Engineer: What surface does this antibody Fv cover on RepL, a replication/maintenance protein from Burkholderiales?

The target is YGRMVRVLMELSDPAGEERIVRQRLTQQDIAERVGSSREMVNRVLKELSTGGYVSVRDGRHVIHRKLPAAW

The starting design is VH: EVKLVESGGGLVKPGGSLKLSCAASGFTSITIGVSWIRQTPEKRLEWVATIDGTDDEIYYPDSVKGRFTISKDNARNTLYLQMSSLRSGDTALYYCTRKLLVEGLTVVWGQGTTVTVSS VL: DVLMTQTPLSLPVSLGDQASISCRSSQSLLDSDGDSDFEWYLQKPGQSPKLLIYKVSNRASGVPDRFSGSGSGTDFTLKISRVEAEDLGVYYCFQYTHSPLTFGSGTKLEIK

Co-folded model of the target and the binder:
Amino acid sequence: YGRMVRVLMELSDPAGEERIVRQRLTQQDIAERVGSSREMVNRVLKELSTGGYVSVRDGRHVIHRKLPAAW
Amino acid sequence: EVKLVESGGGLVKPGGSLKLSCAASGFTSITIGVSWIRQTPEKRLEWVATIDGTDDEIYYPDSVKGRFTISKDNARNTLYLQMSSLRSGDTALYYCTRKLLVEGLTVVWGQGTTVTVSS
Amino acid sequence: DVLMTQTPLSLPVSLGDQASISCRSSQSLLDSDGDSDFEWYLQKPGQSPKLLIYKVSNRASGVPDRFSGSGSGTDFTLKISRVEAEDLGVYYCFQYTHSPLTFGSGTKLEIK
Repeated sequence: YGRMVRVLMELSDPAGEERIVRQRLTQQDIAERVGSSREMVNRVLKELSTGGYVSVRDGRHVIHRKLPAAW
Repeated sequence: EVKLVESGGGLVKPGGSLKLSCAASGFTSITIGVSWIRQTPEKRLEWVATIDGTDDEIYYPDSVKGRFTISKDNARNTLYLQMSSLRSGDTALYYCTRKLLVEGLTVVWGQGTTVTVSS
Repeated sequence: DVLMTQTPLSLPVSLGDQASISCRSSQSLLDSDGDSDFEWYLQKPGQSPKLLIYKVSNRASGVPDRFSGSGSGTDFTLKISRVEAEDLGVYYCFQYTHSPLTFGSGTKLEIK
């Protein structure tokens, strides 16, 4: 999870109160960068979306709230 | 529905070893962090170990590094804490925790298992 | 290590009173995004701790709106607008901005 958060933060830019991932990343693209399965990435993104942390706009991920830290 | 149950605590002499278990049930949400937290007889809460829920990266404070090992068995849905070189300062009630990725964020705690290190 | 200093250590109240608990960190808890990885936990008598407030001011699921958290950086406050019997116990602040993760020493909320 922490590696996925780092990837999304590194590839995103601030846009007002949001952050927007510049690249149109697939779940497979994210999985390869973090060394995880596409299925695990899909589950995490789905729960982040349900929690209001992330959405998709024009095929790009948008971060609406600071992503939760693992502990 | 979600539940954590710790076990394996007991009385052990200084320098001894003990392995704690934490059985999990009822979890359907993604767990982003799994930890051991202990509560001393003085009621202080102390962080002991964490595994990142999907990366499997492991973190310890210096006070236990090299003496304690956190591990998990995903097939049994069980978390472990292997403790060695135990000291009187390790006497505590040991809780396991899970941090869930849900709306409103939830941290689930077990009931704890008592470790007493005494001569 | 980040020292989390809670005041008061004991807070006697009557039911229906407002209560205020302070937590001060020895280092800033602001991360690169300007947020603080800061939580409040309540441990009721005979129970394990439960998450009360996350990210300084957000109530955890099922937490009544009489609980409110505020603060930034090094100074954090938990307020209870009208204390009820179920609110009695020990309140801990917790930070995870810096390793090692550290808790405050606790504030016992008890009846006068």

Analyst: It covers the target's N-terminal Y1 to R3, a helical face from M40 to L48, and the tail from K66 to W71. Numbering is sequential along each chain, and residues without a chain label belong to the target. All structures and binding effects here are inferred by computation, not observed.

Engineer: How does heavy-chain T50V with light-chain D37Y fare?

Analyst: It ranks far worse than the start. The CDR-H2 threonine lies against W71, and the CDR-L1 aspartate forms a salt bridge with K66. Losing the hydroxyl or the charge could matter, but the mutant has no reliable pose.

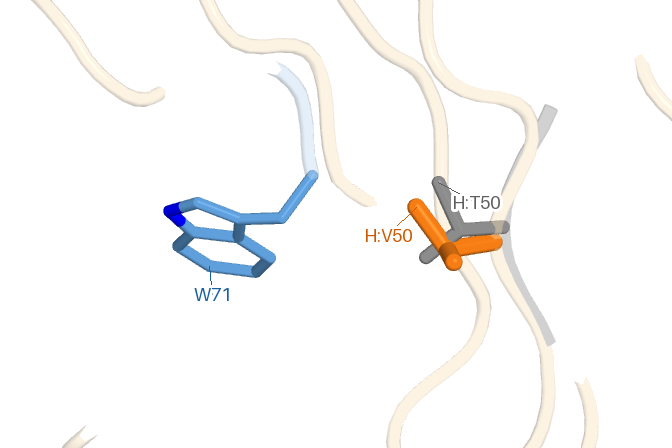
Heavy-chain T50V near W71, overlaid on the earlier pose, with the old side chain gray, the new orange and the target blue. Only one of the repeated predictions is pictured each time, with dashes for its possible hydrogen bonds; some don't hold up in repeat predictions, and the text doesn't count them.

Engineer: And heavy-chain D52W and L105A?

Analyst: Predicted binding is greatly reduced, with no dependable pose. The CDR-H2 aspartate hydrogen-bonds to the backbone of Y1 and G2, and the CDR-H3 leucine rests on P68. Tryptophan probably cannot replace those bonds, and alanine offers less packing surface.

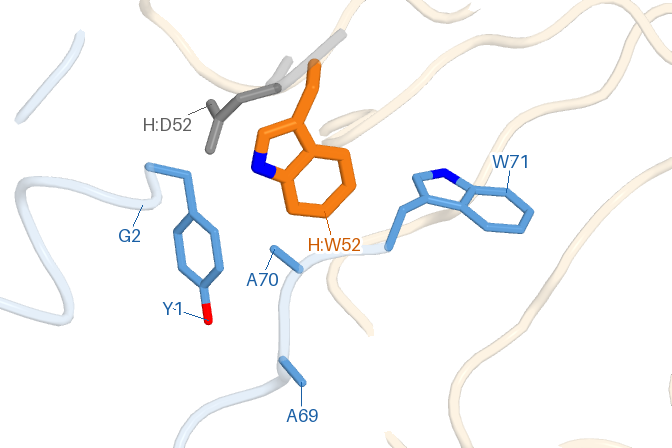
Heavy-chain D52W beside target Y1, G2 and W71.

Engineer: What about heavy-chain I30L with light-chain D31E?

Analyst: This mutant ranks better and becomes the incumbent. In CDR-H1, leucine keeps isoleucine's contacts with R43 and E47 and adds V44, though a backbone hydrogen bond to E47 goes. The glutamate preserves a salt bridge to K66, while light-chain D33 takes over packing against that lysine. Leucine may fit the helix better, but neither mutation is isolated.

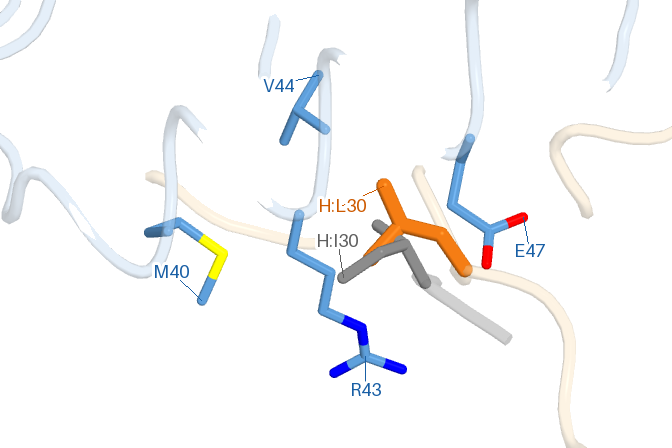
Heavy-chain I30L with target M40, R43, V44 and E47.

Engineer: Heavy-chain I32V, D55E and K99R, plus light-chain D33Y?

Analyst: They rank far worse, and the complex becomes uncertain. In that order, the original residues contact Y1 and A70, the backbone of Y1 to R3, A69 and W71, and K66. With contacts at both ends of the target altered, the cause stays open.

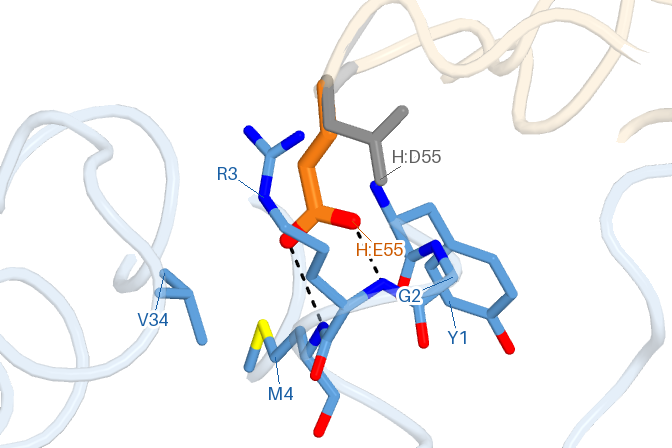
Heavy-chain D55E near target Y1 through M4.

Engineer: How about heavy-chain L30F, T54F, K99E and L105D?

Analyst: Predicted binding is sharply reduced. Large rings replace the leucine against V44 and the threonine against Y1 and M40, while acids replace residues lying on W71 and P68. Crowding and buried charge are plausible causes, though no trustworthy pose confirms either.

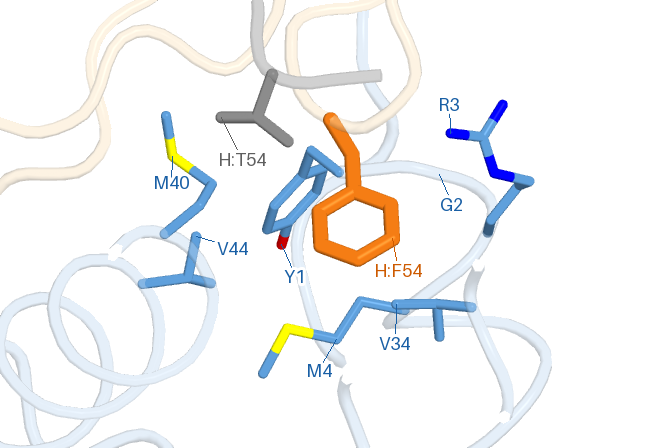
Heavy-chain T54F overlaid on the earlier pose near target Y1, M40 and V44.

Engineer: And heavy-chain I32L, T54F and D55E with light-chain D33Y?

Analyst: That ranks far worse, without a convincing placement. All three heavy-chain positions contact Y1 in the incumbent, so reshaping them together may spoil that fit. The tyrosine also removes an acid beside K66.

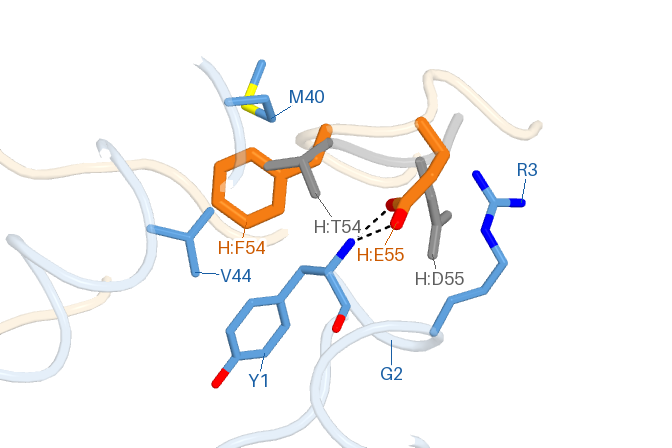
Heavy-chain D55E and T54F with target Y1, R3 and M40.

Engineer: What do heavy-chain D52R and D55Y do?

Analyst: Predicted binding is greatly reduced, and the pose is unresolved. Both aspartates hydrogen-bond to the target's N-terminal backbone. Compact carboxylates suit backbone NH groups, and a long cation and a bulky ring probably cannot stand in for them.

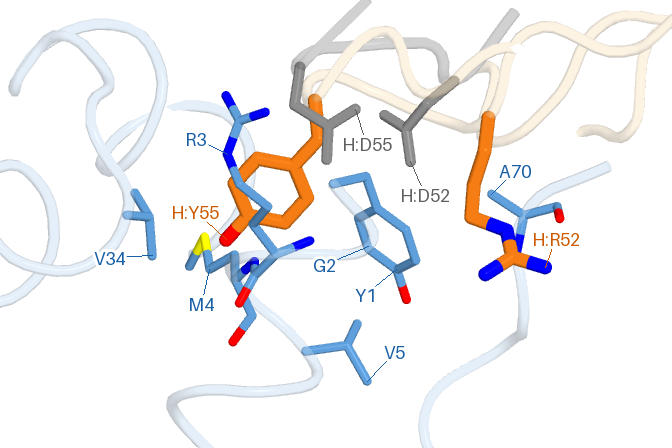
Heavy-chain D55Y and D52R overlaid on the earlier pose near target Y1 to R3.

Engineer: Heavy-chain S35D and K99R?

Analyst: The pair ranks far worse. The CDR-H1 serine and CDR-H3 lysine both flank W71, bonding to the backbones of W71 and A69 respectively. No reliable pose emerges, but this pocket may tolerate neither a new acid nor arginine's broader tip.

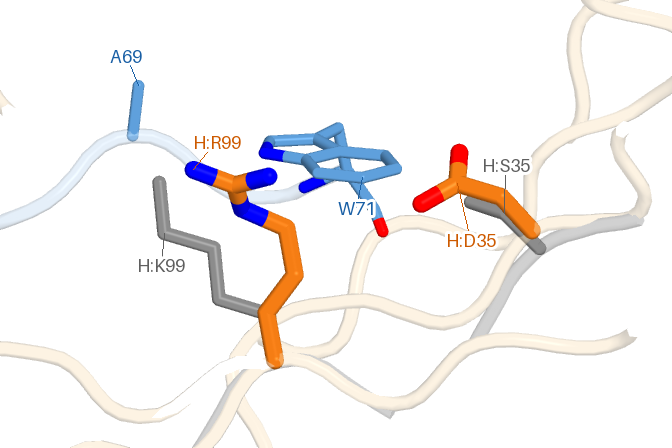
Heavy-chain K99R and S35D overlaid on the earlier pose by target A69 and W71.

Engineer: What about heavy-chain S29Y and D55E with light-chain D33Y and D35N?

Analyst: Predicted binding is much reduced. The glutamate gains a bond to M4's backbone and a salt bridge with R3. However, light-chain Y33 leaves K66 for M9 and R19, and light-chain N35 only grazes K66. Heavy-chain Y29 loses serine's faint touch on E47, and heavy-chain I32 loses A70. Removing two acids around K66 may outweigh the gains.

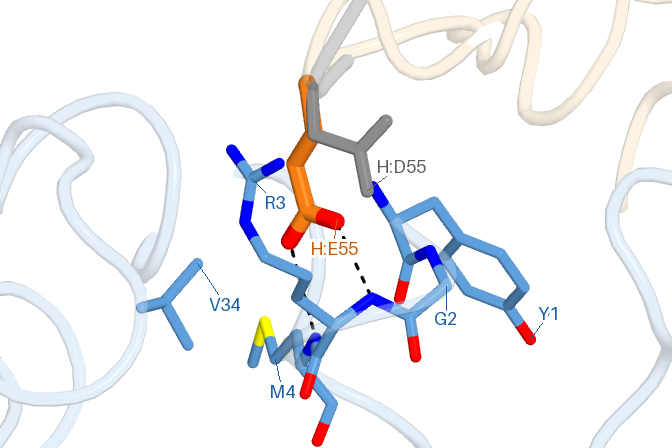
Heavy-chain D55E with target Y1, G2, R3 and M4.

Engineer: And heavy-chain T28F with light-chain Y54W?

Analyst: This one ranks worse. Phenylalanine gives up threonine's marginal contacts with R43 and E47. The framework tryptophan reaches Y53, K66 and P68, where tyrosine only brushes R65, and hydrogen bonds to Y53 and W71 appear elsewhere. Yet light-chain E31 and D33 let go of K66, and heavy-chain I32 of A70, so the new packing may displace more useful interactions.

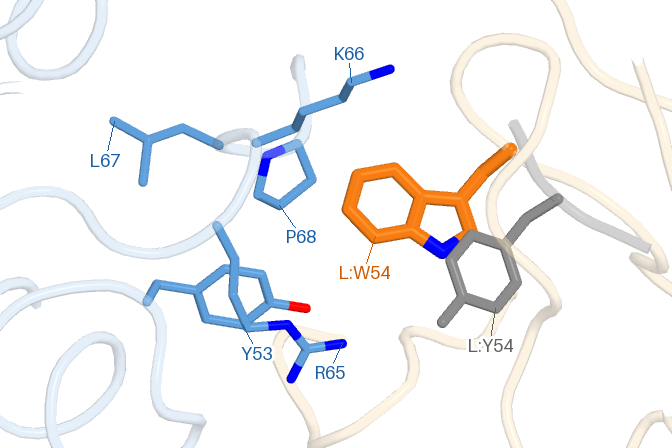
Light-chain Y54W with target Y53, R65, K66 and P68.

Engineer: Heavy-chain T50I with light-chain Y96E?

Analyst: Predicted binding is steeply reduced, leaving no credible pose. Both original residues line the W71 pocket, and the CDR-L3 tyrosine also covers A69. Exchanging an aromatic wall for a charge is probably costly, and isoleucine could crowd the indole.

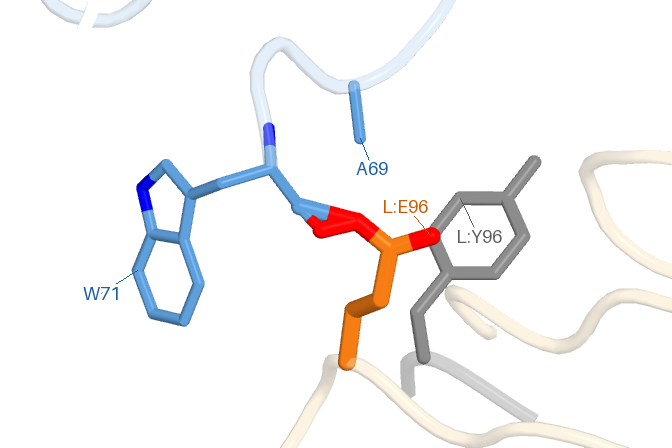
Light-chain Y96E beside target A69 and W71.

Engineer: How do heavy-chain S29R and L30K compare?

Analyst: They rank far worse, with the placement uncertain. Serine only skims E47, but leucine lies against R43, V44 and E47. Two cations may repel R43 while sacrificing hydrophobic contact, despite the nearby acid.

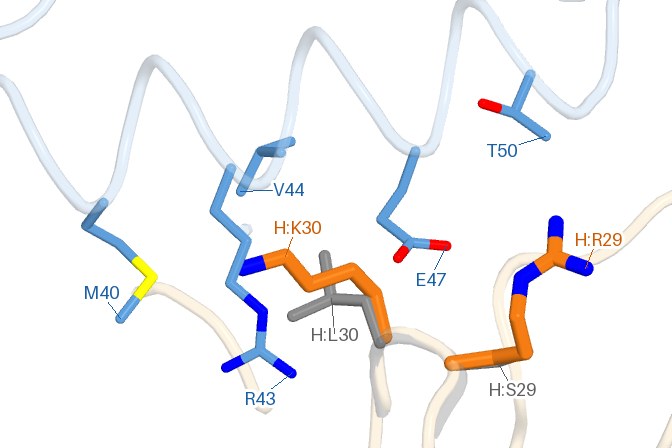
Heavy-chain L30K and S29R overlaid on the earlier pose near target R43, V44 and E47.

Engineer: Heavy-chain V102T, E103G and G104N, plus light-chain T97S?

Analyst: Predicted binding is improved, making this the incumbent. None of these CDR3 positions has a steady target contact beforehand, and afterward only heavy-chain G103 brushes G51 and Y53. Elsewhere, light-chain E31 gains packing on K66 and light-chain Y41 on W71, while heavy-chain I32 loses A70 and heavy-chain L101 loses P68. The contacts do not clearly explain the gain.

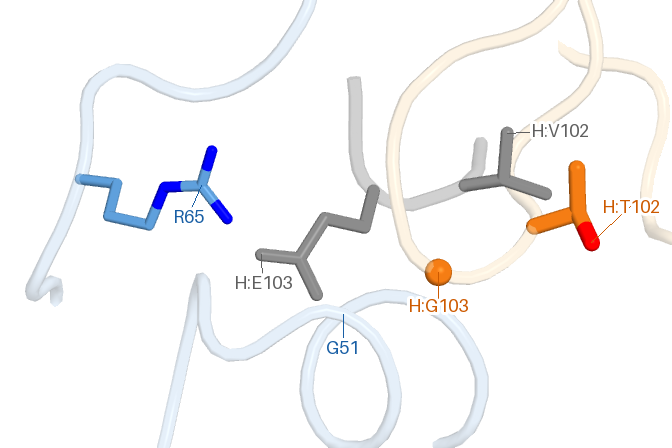
Heavy-chain E103G and V102T with target G51 and R65.

Engineer: What about heavy-chain T54I with light-chain K55Q?

Analyst: It ranks better, and both mutations carry forward. Isoleucine gives up threonine's hydrogen bond to Y1 but stays against Y1 and M40, which suit a nonpolar neighbor. In CDR-L2, glutamine removes a positive charge near K66 and bonds to its backbone. Light-chain D33 gains a salt bridge to K66 and heavy-chain I32 regains A70, although heavy-chain D55 loses a bond to R3 and light-chain E31 its packing on K66. Relieved repulsion is plausible, but either mutation could be responsible.

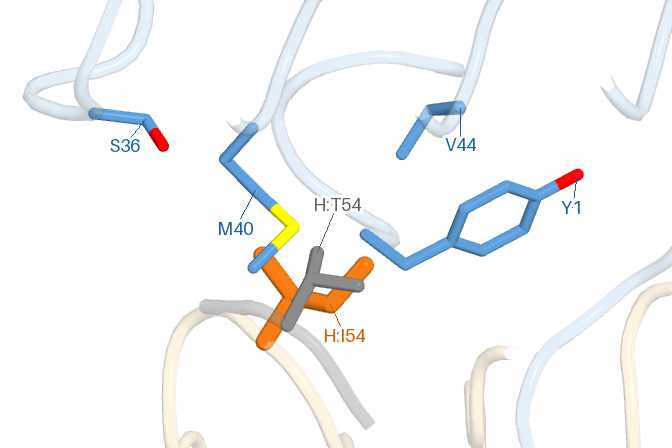
Heavy-chain T54I with target Y1, S36, M40 and V44.

Engineer: And heavy-chain I54F with light-chain D33E?

Analyst: Predicted binding is reduced. Phenylalanine keeps Y1 and M40 and adds V44. Glutamate still touches M9 and K66 and adds R19, but the salt bridge to K66 disappears. That loss, or the ring's bulk, may outweigh the wider contact.

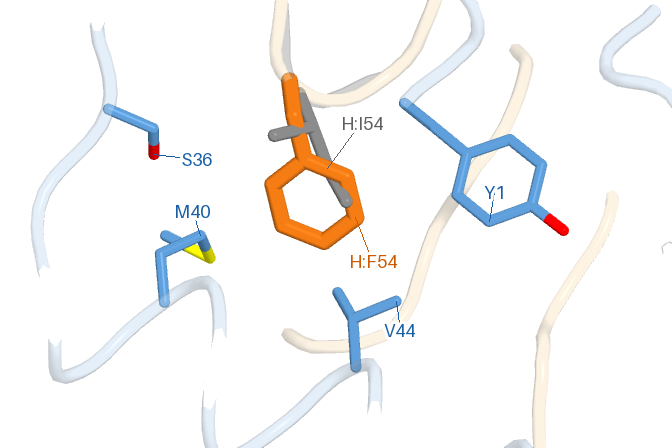
Heavy-chain I54F with target Y1, S36, M40 and V44.

Engineer: Heavy-chain I32Y with light-chain D33E?

Analyst: The mutant ranks far worse and has no dependable pose. Isoleucine sits between Y1 and A70, where tyrosine may be too large, and the longer acid may again miss its salt bridge with K66.

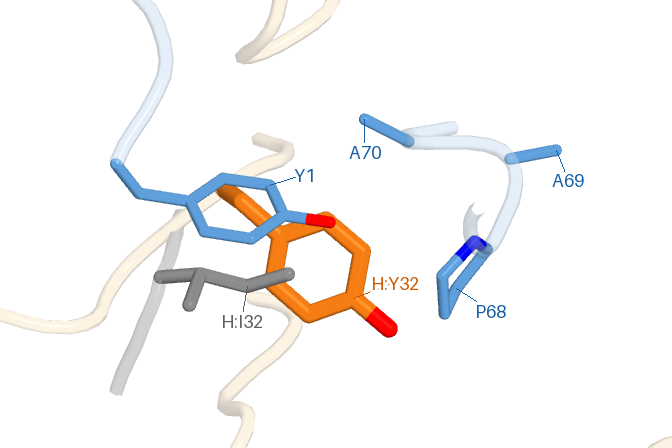
Heavy-chain I32Y near target Y1, P68, A69 and A70.

Engineer: Which design is best overall?

Analyst: The one carrying heavy-chain I30L, T54I, V102T, E103G and G104N with light-chain D31E, K55Q and T97S. It ranks far better than the start, and its interface is confidently predicted.

Its sequence is VH: EVKLVESGGGLVKPGGSLKLSCAASGFTSLTIGVSWIRQTPEKRLEWVATIDGIDDEIYYPDSVKGRFTISKDNARNTLYLQMSSLRSGDTALYYCTRKLLTGNLTVVWGQGTTVTVSS VL: DVLMTQTPLSLPVSLGDQASISCRSSQSLLESDGDSDFEWYLQKPGQSPKLLIYQVSNRASGVPDRFSGSGSGTDFTLKISRVEAEDLGVYYCFQYSHSPLTFGSGTKLEIK

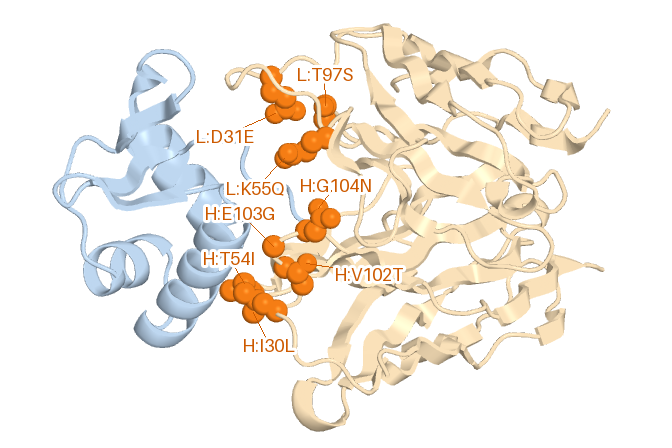
The final complex, with the target pale blue, the binder pale orange and side chains changed from the start as orange spheres.

Engineer: What does this target want from a binder?

Analyst: The predictions favor a snug pocket for W71, formed by heavy-chain S35, I37, T50, K99 and V107 with light-chain Y41, F94, Y96 and L101. At the N-terminus, they favor short acids at heavy-chain 52 and 55 for the backbone, and heavy-chain E57 for R3. Around K66, they favor acidic light-chain E31, D33 and D37 with neutral light-chain Q55. Medium aliphatic side chains at heavy-chain 30, 32, 54, 101 and 105 cover the helix, Y1 and the tail.

They disfavor mutants that add acids around W71, strip acids from near K66 or the N-terminus, put cations beside R43, or swap those aliphatic residues for rings. These lessons come from combined mutations, so each is an inference, and extra contact alone does not ensure improved predicted binding.